# Reading a nanobody interface on a bacterial DUF433 domain, one replacement at a time

The surface covered here is mostly helical and chemically mixed: greasy and aromatic side chains sit close to acidic ones, and a short loop exposes its backbone. It belongs to a DUF433 domain-containing protein from Bacteria, and the binder is a nanobody, a single antibody domain that grips mainly through three loops, CDR1, CDR2 and CDR3. Every structure and every binding outcome described below was computed by a model; none was measured.

Target sequence: MIEKSYVEKREGGYWVADSRVSLDSIVYAFLEGHTAESIQQSFPVLTLEQVYGSITYYLANGESIDAYLQEQQAAFEALKDKLRRRHPQMAQRMAEIKQQRQAAQA

Starting nanobody sequence: DVQLQESGGGLVQAGGSLRLSCAASGSISDFYSQGWWRQAPGKEREFVARITKFGNPGLADSVKGRFTISIDSAENTLALQMNRLKPEDTAVYYCFAVRIESYWGQGTQVTVSS

Predicted structure:
Amino acid sequence: MIEKSYVEKREGGYWVADSRVSLDSIVYAFLEGHTAESIQQSFPVLTLEQVYGSITYYLANGESIDAYLQEQQAAFEALKDKLRRRHPQMAQRMAEIKQQRQAAQA
Amino acid sequence: DVQLQESGGGLVQAGGSLRLSCAASGSISDFYSQGWWRQAPGKEREFVARITKFGNPGLADSVKGRFTISIDSAENTLALQMNRLKPEDTAVYYCFAVRIESYWGQGTQVTVSS
Repeated sequence: MIEKSYVEKREGGYWVADSRVSLDSIVYAFLEGHTAESIQQSFPVLTLEQVYGSITYYLANGESIDAYLQEQQAAFEALKDKLRRRHPQMAQRMAEIKQQRQAAQA
Repeated sequence: DVQLQESGGGLVQAGGSLRLSCAASGSISDFYSQGWWRQAPGKEREFVARITKFGNPGLADSVKGRFTISIDSAENTLALQMNRLKPEDTAVYYCFAVRIESYWGQGTQVTVSS
């Protein structure tokens, strides 16, 4: 019998255990309808076990993780709005960087 | 085992609105997520919007501020309100729902003319 923790809470965020992959990325892909195998192909550093473990963590803690994800998205949008008002060209660049980070974490 | 049926597609002028609906054969309360993807001819399919079991909506940046996703529990349906439509929104729109694996509808055509 093995008890494993697949998700680590570190410095205000959730992470796939023993990795630098954010739980956010796995959960977003799951919520968008991707299969565990498709998700693993997007995150080849992870095993399929780690992907399923992360999904299971969300199934068991979904209300809390949903609230956390809303909080993270709201913080990012607030930052984007502040930069857009002060530096329109920088705000466009930040949106491009966010898109690149989501693709890299996939 | 779960069947999804889209409706509400059609032709609309740019700047106009459409409301898509998705009906499910089973209770929608069991879905952890449900939403919409779209695919234009010759392009990769693109995420549009989803809403979680707990009511947390998520929209793609390209539609944020123009589209709204909602659940009508009384009608057991998912809705996508699409406002200020642009020609680039032209696509087949697919409803999807997720328990552990995903379920998909057959798609509904949305055409936005200039």

Residues are numbered sequentially along each chain, so the nanobody numbers do not follow a standard antibody scheme.

In the starting model, CDR1 contributed Y32, packed on the target's L59, and S33, which hydrogen-bonded to the backbone of the target's L31. From CDR2, R50 and T52 met L31, T52 also bonded to D66, F54 lay against G62, E63 and D66, and N56 reached D66 and Q70. From CDR3, F96 covered L31, E32 and G33, V98 met F30, and S102 hydrogen-bonded to the backbone of G33. The framework residues W37 and F47 added contacts around E32 and H34. This was the first template, the design against which the next was compared.

## 1. G58K

G58 lies in CDR2. As glycine it had no side chain to offer, and it made no steady contact with the target. The replacement put a long, positively charged lysine there.

The lysine design is expected to be a stronger binder than the start, and it became the template. K58 packed against the target's Y28, while the binder's Y32 gained a contact with the target's Y58. A likely reason is simply reach: lysine can touch a surface that glycine leaves empty.

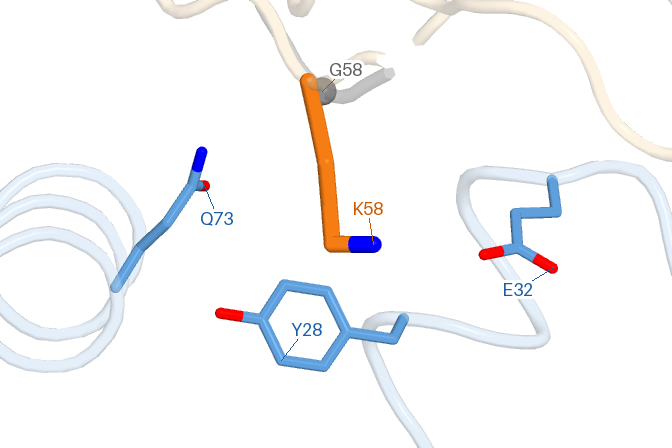
Close-up of G58K, with the old side chain in gray, the new one in orange and target residues Y28, E32 and Q73 in blue. Only one of the repeated predictions is pictured each time, with dashes for its possible hydrogen bonds; a bond that most other predictions lack is treated as absent in the text.

## 2. F96H

F96 sits in CDR3, where its aromatic ring packed on the target's L31, E32 and G33. Histidine is also aromatic, but smaller and more polar.

This design ranked worse than the template, which stayed in place. H96 kept only light contact with E32 and G33 and no longer reached L31. Nearby, the binder's W37 lost its hydrogen bond to the backbone of E32 and its packing on H34, and Y32 moved from Y58 to F30. The smaller, more polar ring was probably a poorer partner for this partly greasy patch.

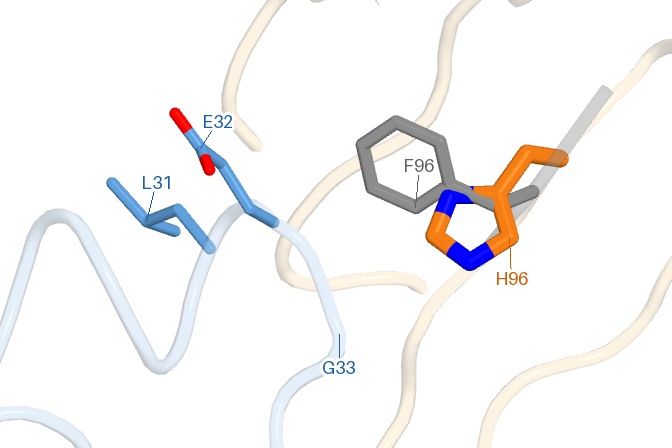
Close-up of F96H with target residues L31, E32 and G33.

## 3. S102I

S102, near the end of CDR3, is small and polar. It hydrogen-bonded to the backbone of the target's G33 and packed on the same residue. Isoleucine is bulkier and purely hydrophobic.

Predicted affinity fell sharply, and the template was kept. I102 packed on G33 and T35, but the hydrogen bond was gone. Y32 also lost its contact with Y58 and its hydrogen bond to the backbone of L59. K58 did gain a salt bridge with E32, which evidently did not compensate in the model. The plainest inference is that a side chain unable to hydrogen-bond suits this spot poorly.

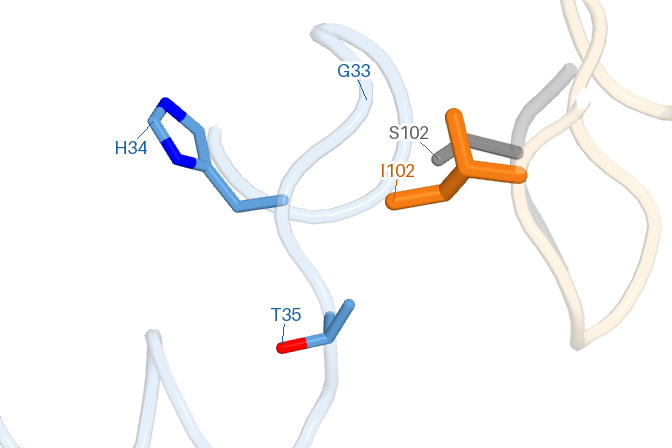
Close-up of S102I with target residues G33, H34 and T35.

## 4. Y32L

Y32 in CDR1 packed on the target's Y58 and L59 and hydrogen-bonded to the backbone of L59. Leucine keeps the greasy character but has neither the ring nor the hydroxyl group.

The replacement is expected to hurt binding, so the template did not change. L32 still packed on L59 and picked up F30, but it lost Y58 and the hydrogen bond. Greasy contact alone was apparently not a full substitute for tyrosine's mix of ring and polar group.

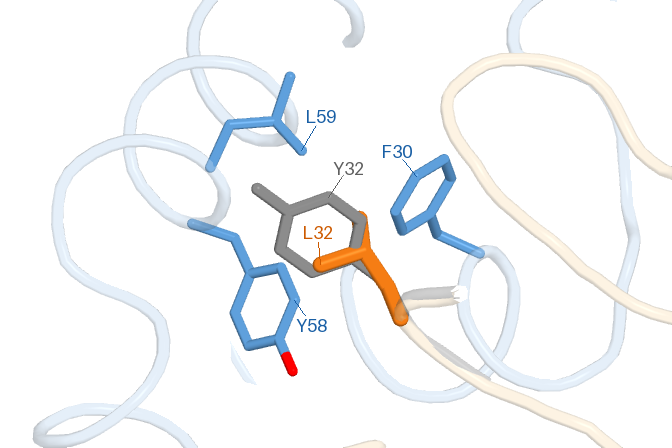
Close-up of Y32L with target residues F30, Y58 and L59.

## 5. Y32Q/R99T

Two replacements arrived together. At position 32, the same tyrosine gave way to glutamine, which is polar and not aromatic. In CDR3, R99, which only grazed the target's F30 and L59, became the shorter, uncharged threonine.

The pair is predicted to be a much weaker binder, and it was not carried forward. Q32 packed on L59 alone, T99 made only slight contact with F30, and the binder's S102 no longer packed on G33. The loss of tyrosine's ring may have contributed, but this design cannot show how the damage divides between the two positions.

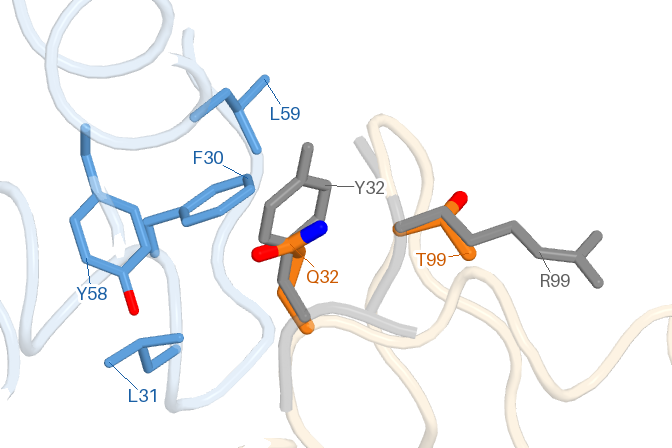
Close-up of Y32Q/R99T with target residues F30, L31, Y58 and L59.

## 6. R50G

R50 in CDR2 packed on the target's L31. Glycine removes the side chain altogether.

By the score, this design was far inferior to the template, which remained. G50 made no steady contact. The binder's W37 gained packing on E32, but Y32 lost both Y58 and its hydrogen bond to the backbone of L59. The likely cause is the bare patch left beside L31, where some side chain seems to be needed.

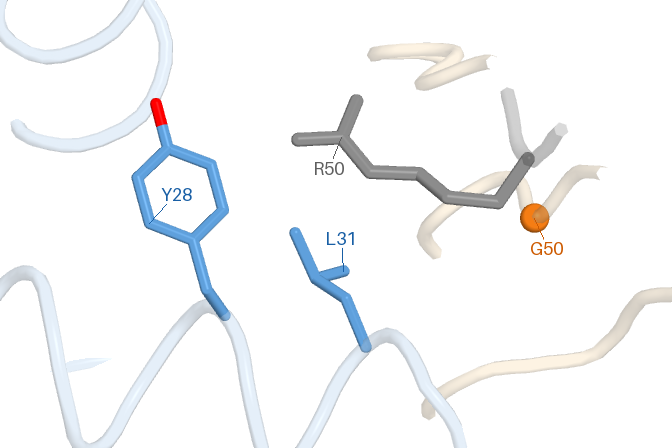
Close-up of R50G with target residues Y28 and L31.

## 7. N56D

N56, also in CDR2, hydrogen-bonded to the target's D66 and packed on Q70. Aspartate is nearly the same size as asparagine but carries a negative charge.

Despite the modest change in size, the design ranked far worse, and the template was retained. The model did not settle on a trustworthy placement for it, so there are no new contacts to interpret. Charge offers a reasonable inference: an aspartate here would sit near D66, and like charges repel.

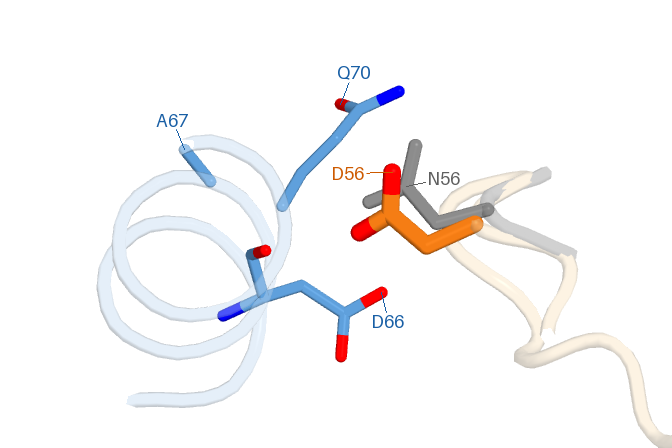
Close-up of N56D, laid onto the earlier design's pose, with target residues D66, A67 and Q70.

## 8. R99Y

R99 in CDR3 touched the target only lightly, at F30 and L59. Tyrosine exchanges its positive charge for an aromatic ring.

The result was a large predicted loss, and the template stayed. Y99 made no more than slight contact with F30. Elsewhere the picture was mixed: K58 formed a salt bridge with E32 and the binder's D61 formed one with K98, while Y32 lost Y58 and its hydrogen bond to the backbone of L59. These contacts do not clearly explain so large a drop.

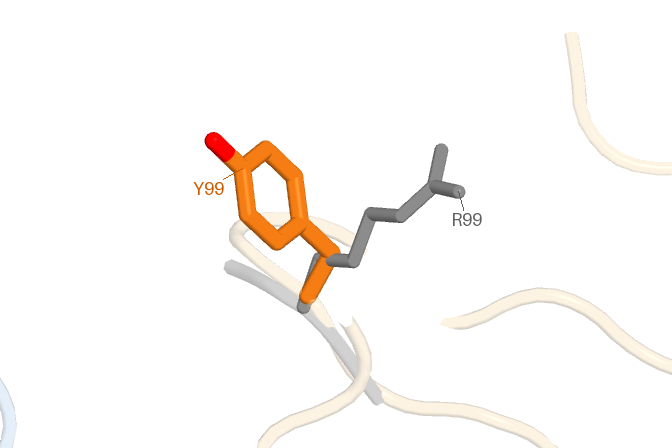
Close-up of R99Y; no target residue is close enough to be drawn.

## 9. N56F/I100Y

This design returned to position 56, exchanging the asparagine that touched D66 and Q70 for phenylalanine. It also replaced I100 in CDR3, which packed on the target's L59, with tyrosine.

Together the replacements are expected to help, and the pair became the new template on top of G58K. F56 packed on D66 and Q70, without the hydrogen bond that N56 had made. Y100 kept L59 and added Y52. Larger side chains may have covered more of the surface, but the two effects were not separated.

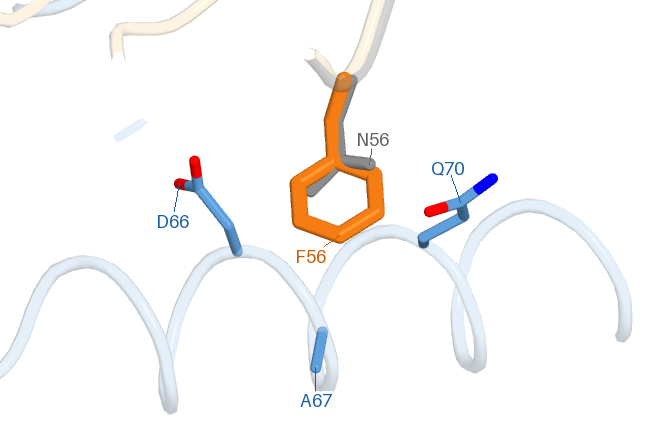
Close-up of N56F with target residues D66, A67 and Q70.

## 10. F96P/Y100L

Both replacements fell in CDR3. F96, packed on the target's E32 and G33 in this template, became proline. Y100, packed on Y52 and L59, became leucine.

Predicted affinity dropped heavily, leaving the template as it was. P96 made no steady contact, and L100 only brushed F30. The framework suffered too: W37 lost its hydrogen bond to the backbone of E32 and its packing on H34, and F47 lost E32. Removing two aromatic rings at once probably stripped away much of the contact, though neither replacement can be blamed on its own.

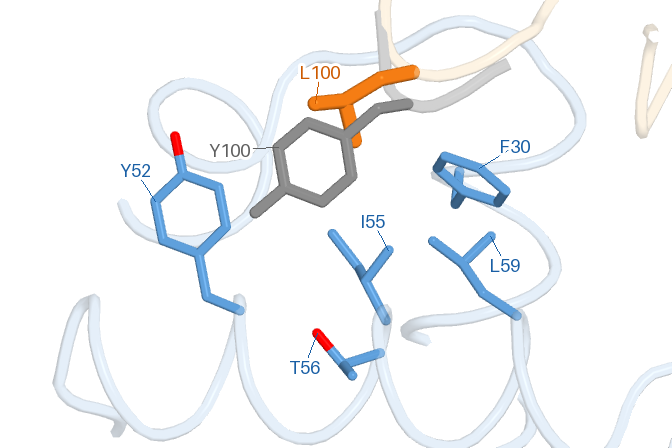
Close-up of Y100L with target residues F30, Y52, I55, T56 and L59.

## 11. S33G

S33 in CDR1 is a small residue with a clear job: it hydrogen-bonded to the backbone of the target's L31 and packed on it. Glycine lacks the hydroxyl group.

The glycine design ranked worse than the template and was set aside. G33 kept only a faint contact with L31, and the hydrogen bond disappeared. That lost bond is the likeliest reason for the decline.

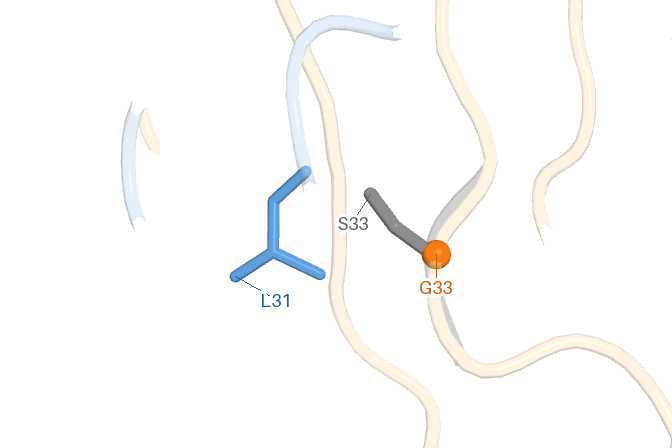
Close-up of S33G with target residue L31.

## 12. R50F/F56M

Two CDR2 positions changed again. R50, packed on the target's L31, became phenylalanine. F56, packed on D66 and Q70, became methionine, which is long, flexible and hydrophobic.

The combination is superior to the template by the score, and it took over that role. F50 packed on Y28, L31 and E32, and M56 on D66, L69 and Q70, so each position reached more of the target than before. Hydrophobic side chains plausibly suit the greasy residues L31 and L69, but the gain belongs to the pair, since neither replacement was tried alone.

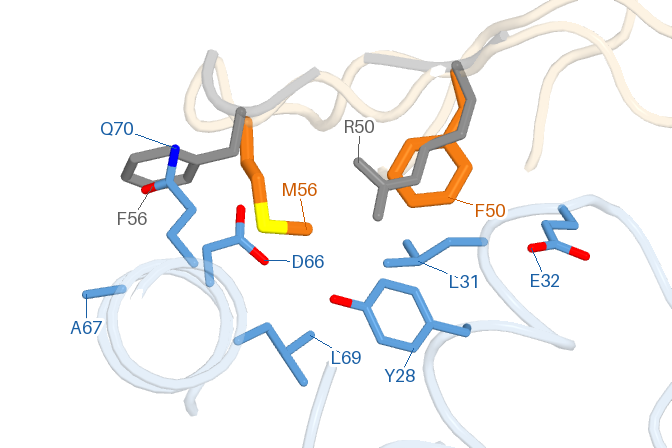
Close-up of R50F/F56M with target residues Y28, L31, E32, D66, A67, L69 and Q70.

## 13. S102R

Position 102 came up again, with S102 still packed on G33 and hydrogen-bonded to its backbone. This time the replacement was arginine, long and positively charged.

The arginine design is predicted to bind far more weakly, so the template held. The whole pose shifted. R102 hydrogen-bonded to the backbone of H34 and packed on T35, and the binder's F96 lost its contact with L31. A hydrogen bond was still present, so the likely problem is size: arginine takes up much more room than serine.

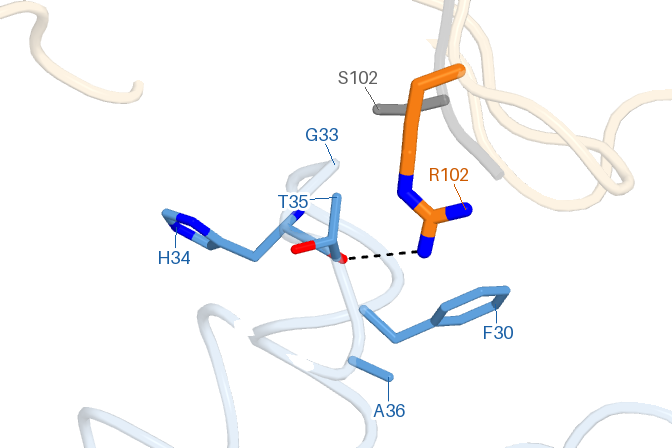
Close-up of S102R with target residues F30, G33, H34, T35 and A36.

## 14. F54Q

F54 in CDR2 packed on the target's G62, E63 and D66. Glutamine is polar and has no ring.

This replacement is expected to hurt badly, and it was not kept. No reliable placement emerged from the model, so the new side chain's contacts are unknown. One cautious inference is that glutamine could not replace the broad, greasy face of phenylalanine.

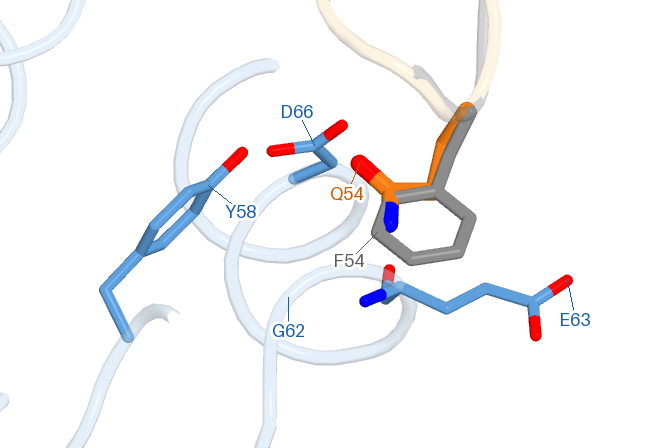
Close-up of F54Q, laid onto the earlier design's pose, with target residues Y58, G62, E63 and D66.

## 15. T52S/F96D

T52 in CDR2 packed on the target's L31 and D66 and hydrogen-bonded to D66. Serine keeps the hydroxyl group but loses a methyl group. The second replacement was harsher on paper: F96, packed on L31, E32 and G33, became the negatively charged aspartate.

The pair ranked far below the template, which was unchanged. Again the modelled complex was too uncertain to read for contacts. A negative charge near E32 would be expected to be unfavorable, but the share of the loss due to each replacement is unknown.

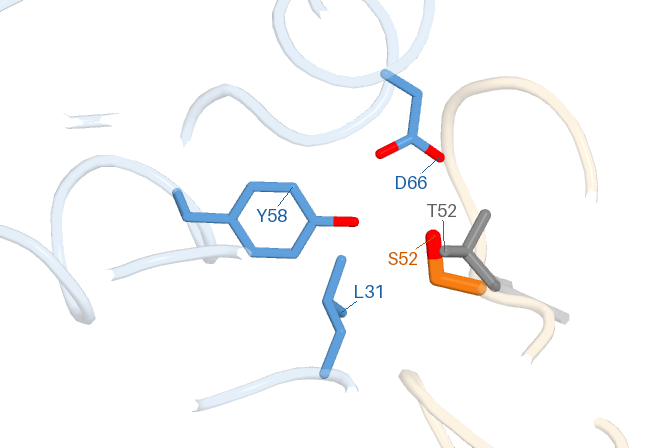
Close-up of T52S, laid onto the earlier design's pose, with target residues L31, Y58 and D66.

## 16. S33M/R99G

At position 33, the serine that bonded to the backbone of the target's L31 became methionine. R99, which lightly touched F30, became glycine.

A much weaker binder is predicted, and the template survived. The model gave no dependable pose from which to read contacts. Methionine cannot supply serine's hydroxyl group, which may matter here, but the change at R99 came with it and the two cannot be disentangled.

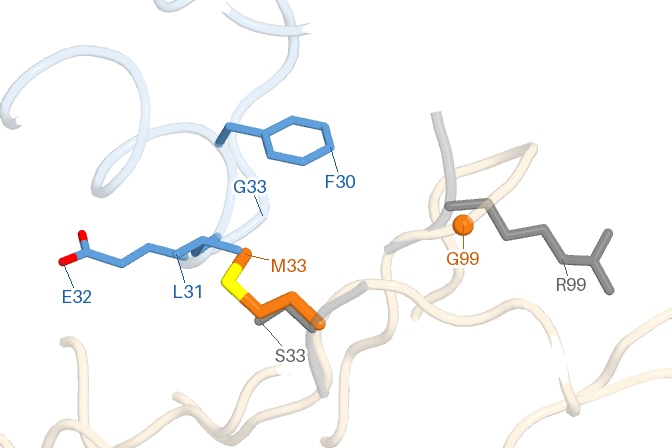
Close-up of S33M/R99G, laid onto the earlier design's pose, with target residues F30, L31, E32 and G33.

## 17. Y100H/S102Y

Y100, packed on the target's Y52 and L59, became histidine. S102, bonded to the backbone of G33, became tyrosine, which keeps a hydroxyl group but adds a large ring.

The double replacement was strongly inferior by the score and went no further. H100 had no steady contact. Y102 packed on G33, H34 and T35 and hydrogen-bonded to the backbone of H34, but the pose shifted and F96 lost L31. Bulk at position 102 may have been part of the trouble, alongside the contacts lost at position 100.

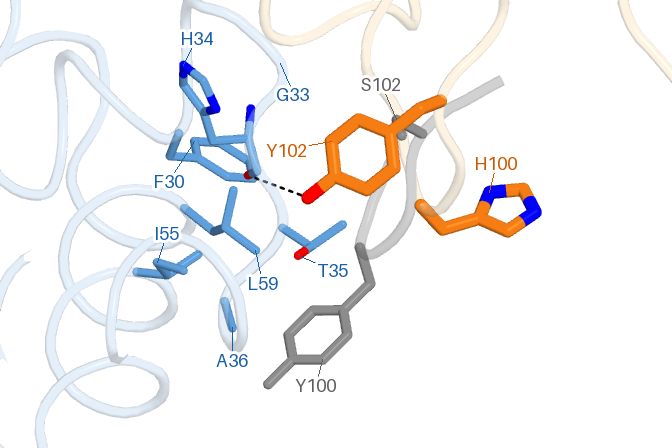
Close-up of Y100H/S102Y with target residues F30, G33, H34, T35, A36, I55 and L59.

## 18. Y32F/S102Y

The same tyrosine at position 102 was now paired with a gentler change in CDR1. Y32 packed on the target's L59 in this template, and phenylalanine keeps the ring while dropping the hydroxyl group.

Predicted affinity again fell by a wide margin, and the template remained. F32 still packed on L59. Y102 touched G33, H34 and T35 and bonded to the backbone of H34, while F96 once more lost L31. The preserved contact at position 32 makes the bulky Y102 the more suspect change, but this is an inference, not an isolated result.

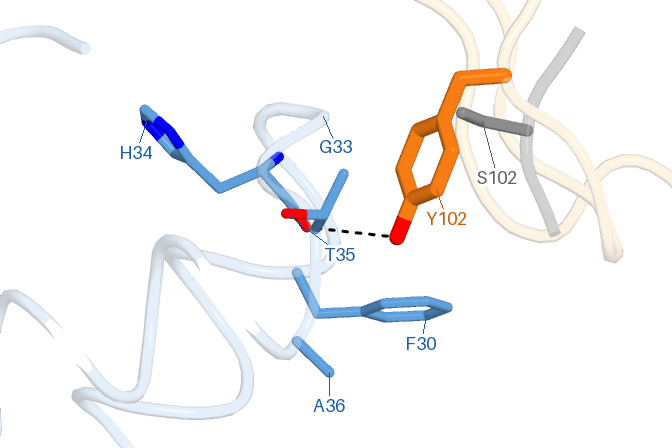
Close-up of S102Y with target residues F30, G33, H34, T35 and A36.

## 19. K58F

K58 in CDR2 now packed on the target's Y28 and formed a salt bridge with E32. Phenylalanine could offer a ring to Y28, but it has no charge.

The design is expected to be a far weaker binder than the template. The model again failed to commit to a pose, so no new contacts can be described. The loss of a positive charge that had paired with E32 is a plausible reason.

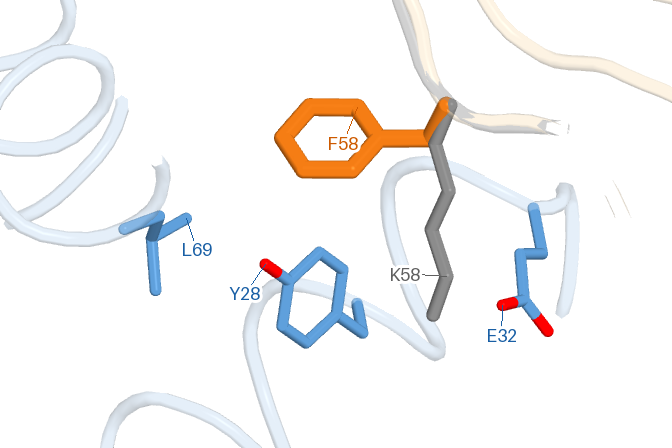
Close-up of K58F, laid onto the earlier design's pose, with target residues Y28, E32 and L69.

## The final design and what this target wants

The overall best was the design that introduced R50F/F56M. Relative to the start it carries R50F, N56M, G58K and I100Y, and it is predicted to be a far stronger binder, with a confidently modelled interface.

Final nanobody sequence: DVQLQESGGGLVQAGGSLRLSCAASGSISDFYSQGWWRQAPGKEREFVAFITKFGMPKLADSVKGRFTISIDSAENTLALQMNRLKPEDTAVYYCFAVRYESYWGQGTQVTVSS

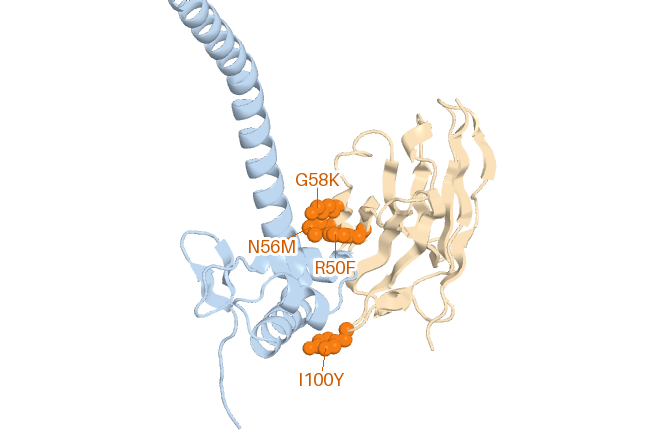
The whole final complex, with the target in pale blue, the binder in pale orange and the side chains that differ from the start as orange spheres.

The predictions favor a binder that combines greasy contact with a few well-placed polar groups. In CDR2, a side chain at position 50 appears necessary beside the target's L31: glycine fared far worse than arginine, and phenylalanine came in with a favorable pair. Position 56 seems to welcome a hydrophobic residue near D66, L69 and Q70, although phenylalanine and methionine were each tried only with a partner; a negative charge there is best avoided. Position 58 favors lysine, which can cover Y28 and pair with E32. Phenylalanine is favored over glutamine at position 54, and T52 is worth keeping for its contacts with L31 and D66, though its own replacement was never isolated.

In CDR3, the predictions favor phenylalanine at position 96 against L31, E32 and G33. Histidine alone ranked worse, and proline and aspartate appeared only in losing pairs. Tyrosine at position 100 is supported by its contacts with Y52 and L59, but always with a second change in play. Position 102 calls for a small polar residue: isoleucine and arginine each did far worse alone, and tyrosine did so in two pairs. R99 is best left alone, for reasons its light contacts do not explain.

In CDR1, serine at position 33 is favored for its hydrogen bond to the backbone of L31, and tyrosine at position 32 for its packing on L59. Overall, the predictions advise against added negative charge near D66 and E32, bulk at position 102, and the loss of side chains that already cover the greasy patches.